User: The target is a DUF1491 domain-containing protein from Hyphomonadaceae: MPTQIWVEALIRRAQLAGAAGFVVHAGDAARGDVVIKVADLSGGARVYVPRTGMDGCRRFAALDAQGVGPDEASADDYFNRARQRDADVWLVEIEDPQGRHFLTEPVEP

The starting nanobody is: QVQLVESGGGVVQPGRSLRLSCAASGSKFIFKKMGWYRQAPGKQRELVASIRIRTGFANYADSVKGRFTISRDNSKNTMYLQMNSLKPEDTAVYYCYARVAKRMPPFYGLLEEYWGQGTQVTVSS

Predicted complex (target, then binder):
């Protein structure tokens, strides 16, 4: 699945559940990596990045243990660094007071 | 496009107050966050305060907590920064900023940032 289509599907899932999703930076449409920020609109955020699972399937990991979050400023700092490292990356922000990420892949702690 | 116009800057003595205003226009855009950055000569631009439009949640730099208050008037689409107990280290150009959602038909909204021209605040004896 092209990365742009995957991002659009994520945002639509969020919208259908009453949350919102936005592209902060559009990367390579076919093969760009993705980084997902979930903002709770009360100063908190979490960041999710892709990982390869032991079965070779894509999973996501929250970056809480790496000091990204729980404050939104640390999540924004990570977004800025990710953009500088990889111009092809997609940066996506989900806005949801409940802090839901709407990912369909397994999410590691 | 989005236009941001600041006003209210000036020269004041330490311990005094100023109130900055930022008038925002752009009927085709959904504002998500607004706020203030400042830049002193020879220094990097730094966040002073921001406010989430949907929730009203305000965030402040540690250096201004308890002294500055961000607010907005929904009826006028205007944001304010009340700056009390001003110190010489608050001397800077203050910039209004906004994050807005721009639709990218047919698919997604893009978050973009817009900046005002800046207003000078000088705190000196």

Where is the site?

Model: It spans target strand residues F22, V23, E93 and E95, helix residues including I11 and E72, and the L41–G43 loop. Numbering is sequential along each chain. None of these binders has been made or assayed, so structures and outcomes are predictions. Each design modifies the best so far, the template.

User: Is the F57L+F107L design predicted to be the better binder?

Model: No, predicted far worse. In the template, F57 rests on target S42 and G43, and F107 on target E8. The leucine version has no reliable placement, leaving the cause unclear.

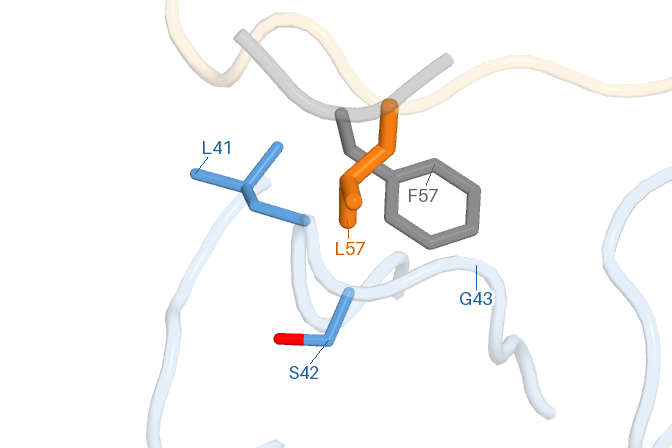
F57L beside target L41, S42 and G43, with the old side chain gray, the new orange and target residues blue. Here and below, any dashes link polar atoms that lie close in one sampled model; some don't hold up in repeat predictions, and the text doesn't count them.

User: Does K32F+R54V+G109W weaken the interaction?

Model: Yes, predicted binding weakens greatly. Binder K32 pairs with target E95, R54 touches target L41 and P97, and G109 hydrogen-bonds to target V23, backbone to backbone. Lost charge or added bulk might explain why no dependable complex emerges.

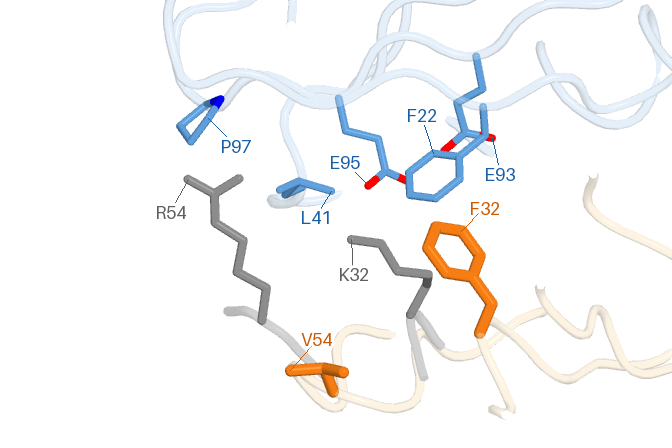
K32F+R54V near target F22, L41, E95 and P97.

User: Does R52H+F57Y+L110F improve complementarity?

Model: No, predicted binding is about unchanged, so the template stays. H52 trades salt bridges to target E72, E93 and E95 for a hydrogen bond to E72. Y57 keeps the loop contacts, and F110 adds target A26. Gains may offset losses.

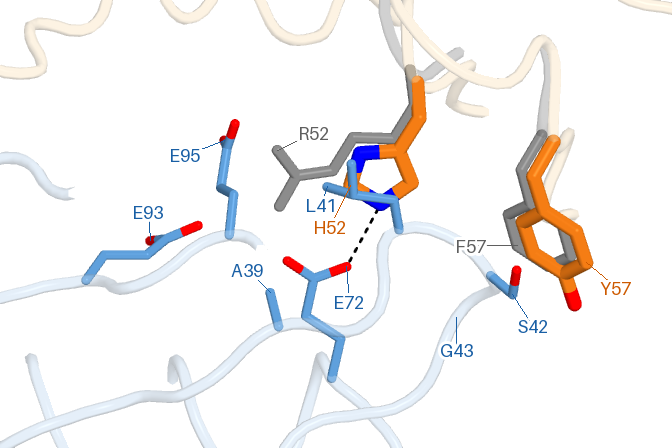
R52H+F57Y near target L41, S42, E72, E93 and E95.

User: Is F107T+Y108G+L111D expected to bind better?

Model: No, predicted far worse, with no trustworthy pose. The template's Y108 lies against target V23 and W90, and its L111 against F22 and E93. Removing rings and bringing an acid near E93 could both hurt.

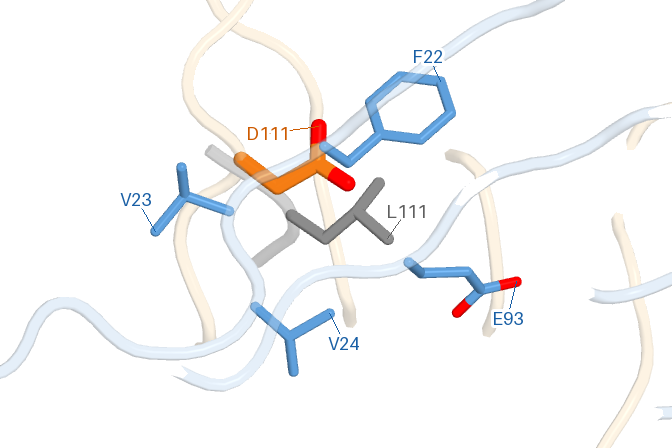
L111D beside target F22, V23, V24 and E93.

User: Does F57R+Y108L weaken the interaction?

Model: Yes, sharply in the prediction, and the binder's position becomes uncertain. The rings facing the target's loop and its V23 and W90 both disappear, suggesting that at least one matters.

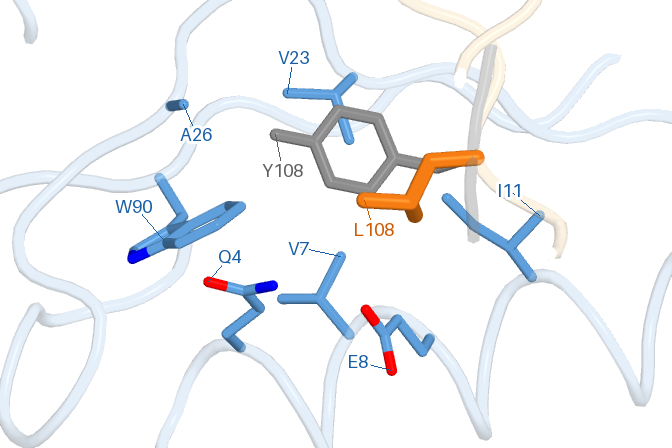
Y108L among target Q4, E8, V23 and W90.

User: Does F57Y+G109P improve the fit?

Model: Yes, predicted binding improves, making this the template. P109 keeps the backbone bond to target V23 and adds nonpolar contact with I11 and F22, plausibly filling space glycine leaves empty. Y57 stays on the loop. Binder Y108 gains target Q4, while F107 leaves target E8.

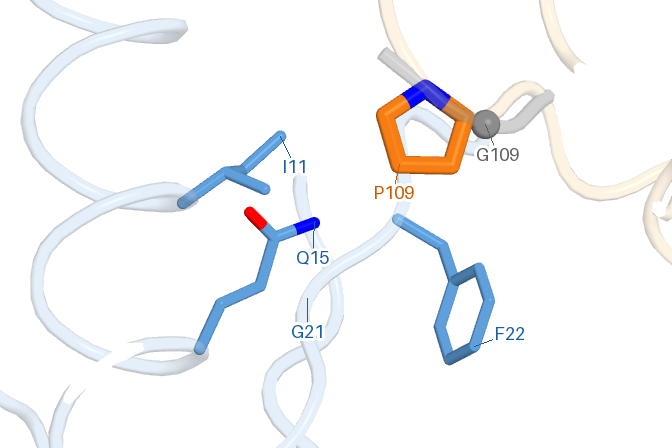
G109P beside target I11, Q15, G21 and F22.

User: Is Y57F+P109L predicted to be the better binder?

Model: No, predicted worse. F57 still meets the loop, but L109 loses target I11 while keeping F22 and V23. Proline's compact ring may suit that spot better.

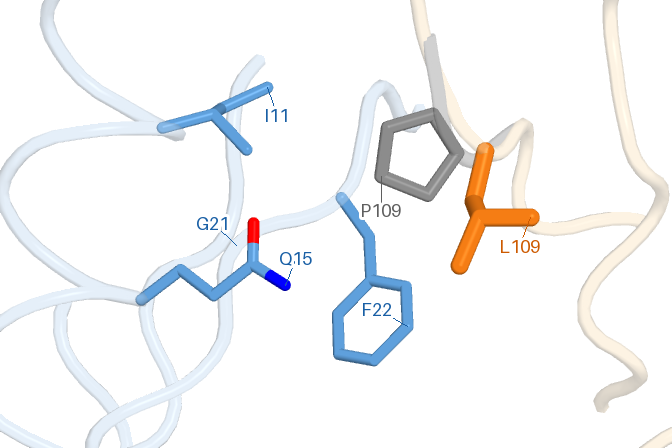
P109L beside target I11 and F22.

User: Does A101S+P109V+L111I loosen the interaction?

Model: Yes, modelled binding falls steeply. All three template residues touch target F22, so its nonpolar covering may be disturbed, though no clear pose emerges to show the new contacts.

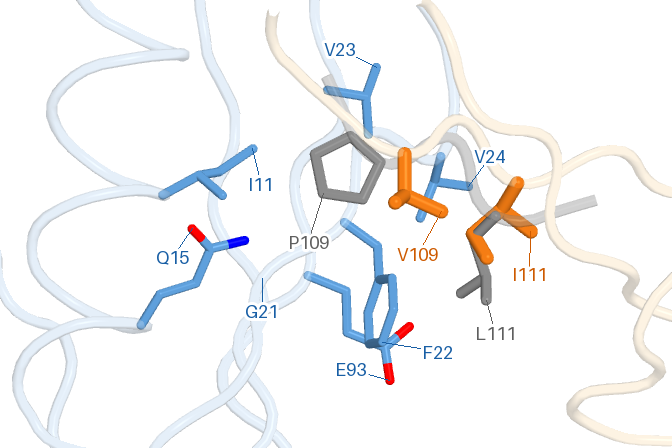
P109V+L111I around target I11, F22, V23 and V24.

User: Does T55V+L110V improve complementarity?

Model: Yes, computed binding improves, and both swaps carry forward. V55 gives up threonine's hydrogen bond to the target L41 backbone but still sits against that leucine, perhaps a better nonpolar match. V110 only grazes target V23, where leucine makes fuller contact. The contacts don't clearly explain the gain.

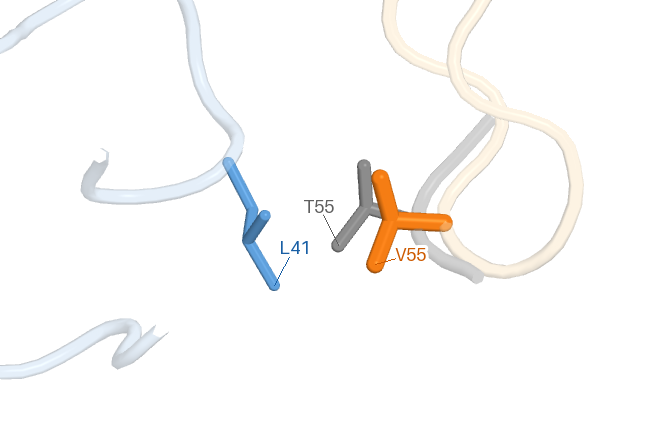
T55V beside target L41.

User: Is I30S+A101I expected to bind better?

Model: No, predicted far worse. Binder position 30 has no stable contact either way, and 101 touches target F22 either way. Elsewhere, V55 loses target L41 and L111 loses target V24, hinting at a shifted fit.

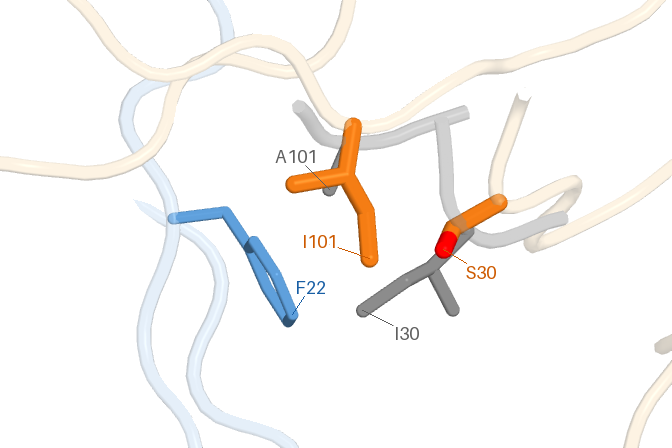
I30S+A101I with target F22.

User: Does R99S+P109M weaken the interaction?

Model: Yes, predicted binding is much weaker. S99 loses arginine's salt bridge to target E93, and M109 loses proline's contact with target I11. Either loss could contribute.

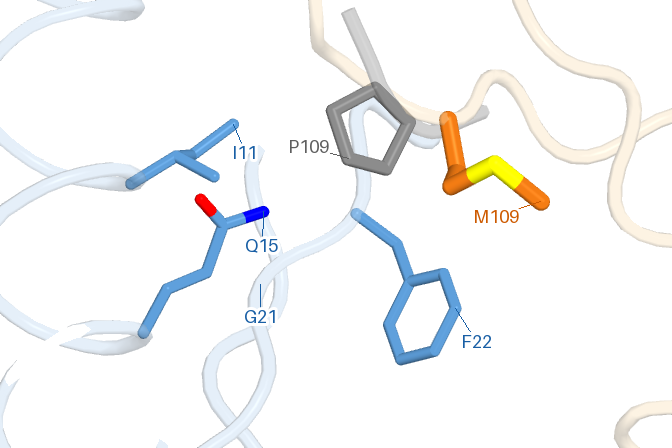
P109M near target I11 and F22.

User: Does K28G+K32N+A101I improve the fit?

Model: Yes, modelled binding improves, and this becomes the template. N32 hydrogen-bonds to target E95, replacing lysine's salt bridge, and binder R99 now pairs with E95 too. Position 32 also leaves target F22, possibly making room for I101 there. Binder position 28 stays off the interface.

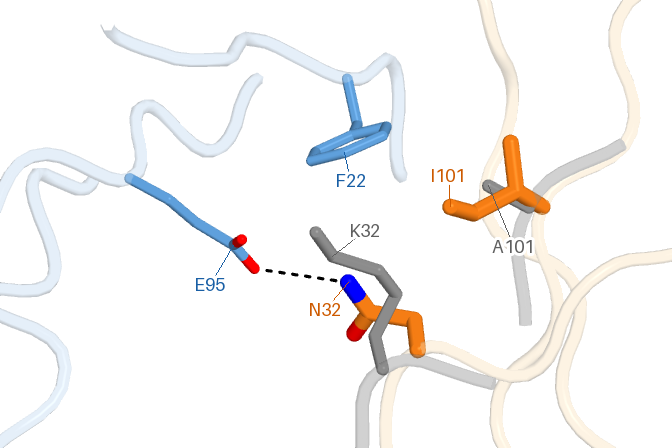
K32N+A101I beside target F22 and E95.

User: Is Y57P+R99H predicted to be the better binder?

Model: No, predicted far worse. Y57 covers target L41, S42 and G43 and hydrogen-bonds to the S42 backbone, whereas proline merely touches S42. H99, shorter and mostly neutral, loses the bridges to target E93 and E95.

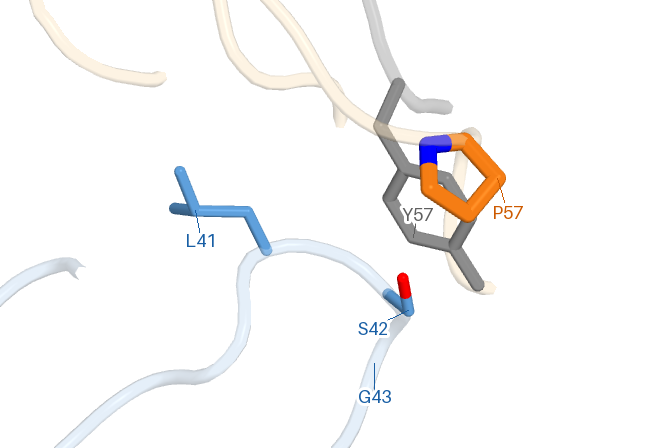
Y57P against target L41, S42 and G43.

User: Does I101Q+P109I weaken the interaction?

Model: Yes, it is predicted to weaken. Both positions still touch target F22, but Q101 brings a polar group toward that ring, and I109 misses target I11. Binder R99 also loses target E95.

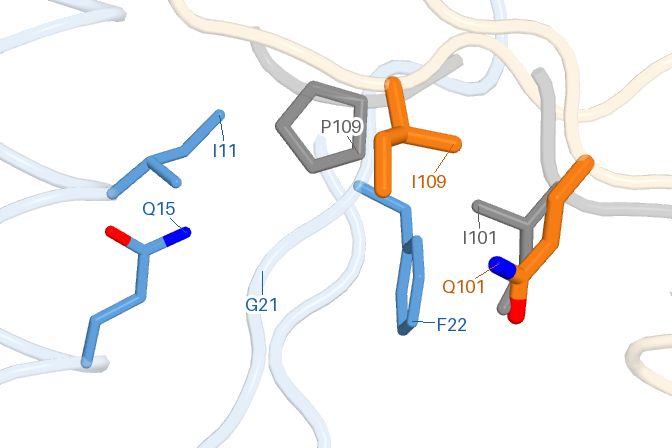
I101Q+P109I near target I11 and F22.

User: Does R54K+V55P+L111W improve complementarity?

Model: No, computed binding worsens greatly. K54 loses arginine's faint contacts, and P55 only brushes target L41. W111 keeps target F22 and V23 and adds V24, so extra contact there evidently doesn't rescue the combination.

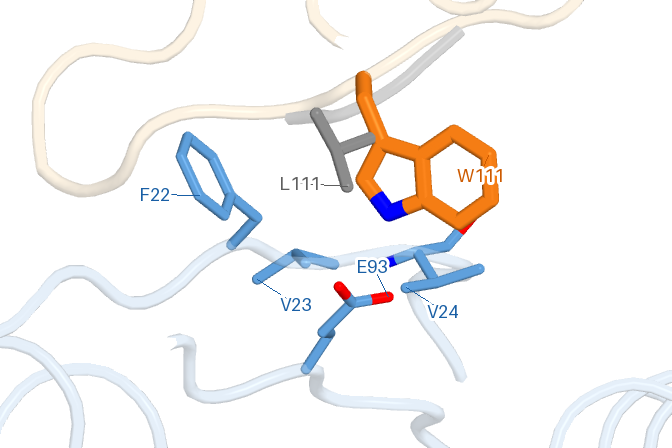
L111W beside target F22, V23 and V24.

User: Is I30S+K33I expected to bind better?

Model: No, predicted comparable, so the template stays. I33 loses the salt bridge to target E72 but also removes a positive charge near target K37, and these effects may cancel. Binder position 30 remains out of steady contact.

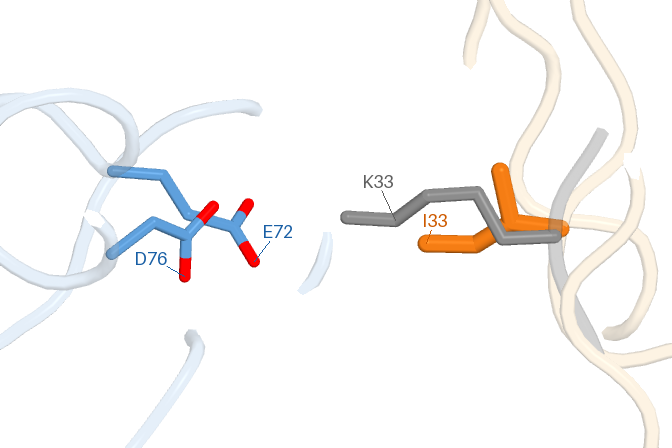
K33I near target E72 and D76.

User: Does R54S+P105S weaken the interaction?

Model: No, predicted binding is essentially unaffected, and neither swap is kept. R54 only skims target L41 and E95, and serine skims L41. Binder position 105 has no lasting contact either way, so both seem peripheral.

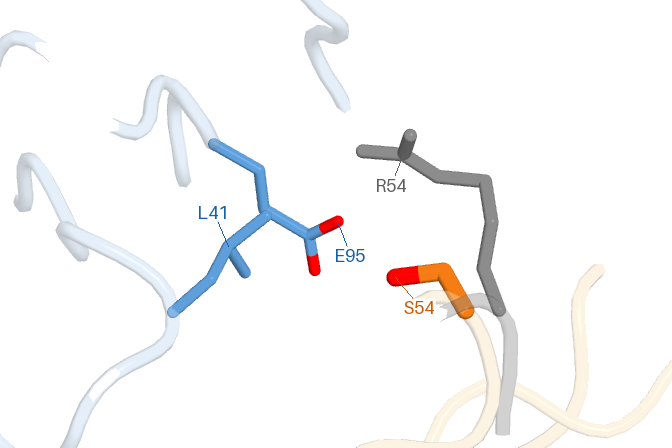
R54S near target L41 and E95.

User: Does N32G+Y57N improve the fit?

Model: No, predicted binding worsens greatly. G32 loses the hydrogen bond to target E95, and N57 scarcely reaches the loop that tyrosine covers. Binder R99 loses its E95 bridge as well.

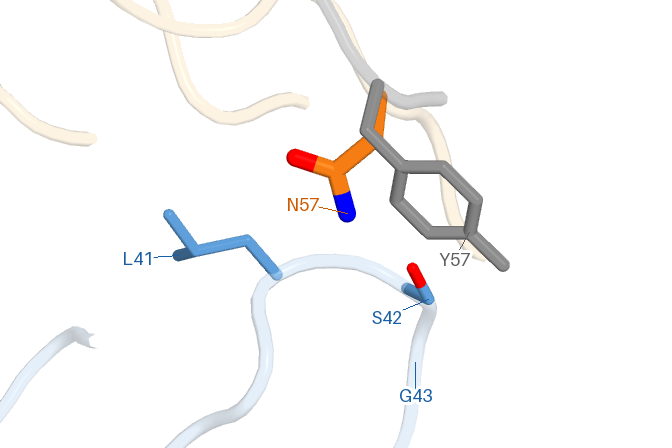
Y57N against target L41, S42 and G43.

User: Which design is best overall?

Model: The one carrying K28G+K32N+T55V+F57Y+A101I+G109P+L110V, predicted to bind far better than the start, with a confidently modelled interface: QVQLVESGGGVVQPGRSLRLSCAASGSGFIFNKMGWYRQAPGKQRELVASIRIRVGYANYADSVKGRFTISRDNSKNTMYLQMNSLKPEDTAVYYCYARVIKRMPPFYPVLEEYWGQGTQVTVSS

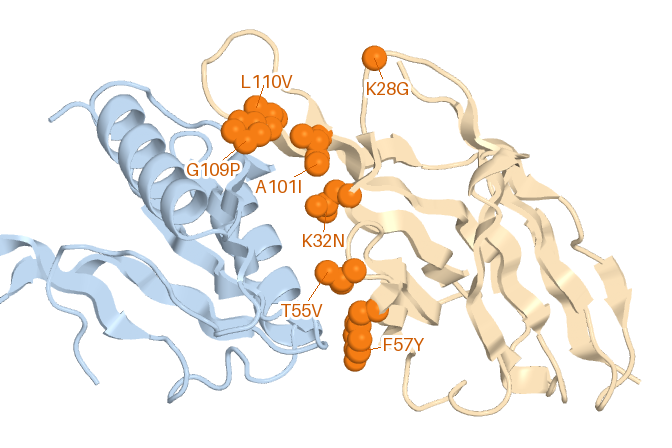
The whole final complex, with the target pale blue, the binder pale orange and side chains differing from the start as orange spheres.

User: What does this target want from a binder?

Model: The predictions favor nonpolar cover around target I11, F22 and V23. The binder's CDR3 supplies it through Y108, P109 and L111, the latter two also bonding to the V23 backbone, plus I101 when accompanied by N32 and G28. At the target's L41–G43 loop, they favor valine at binder position 55 and an aromatic ring at 57. The target's acidic E93 and E95 suit the long, positive binder R99, supported by N32 and R52.

Designs that remove the ring at binder position 57 or 108, or replace P109, L111 or R99, are all predicted to bind worse. Those swaps are best avoided, although each comes with others, so individual blame remains an inference.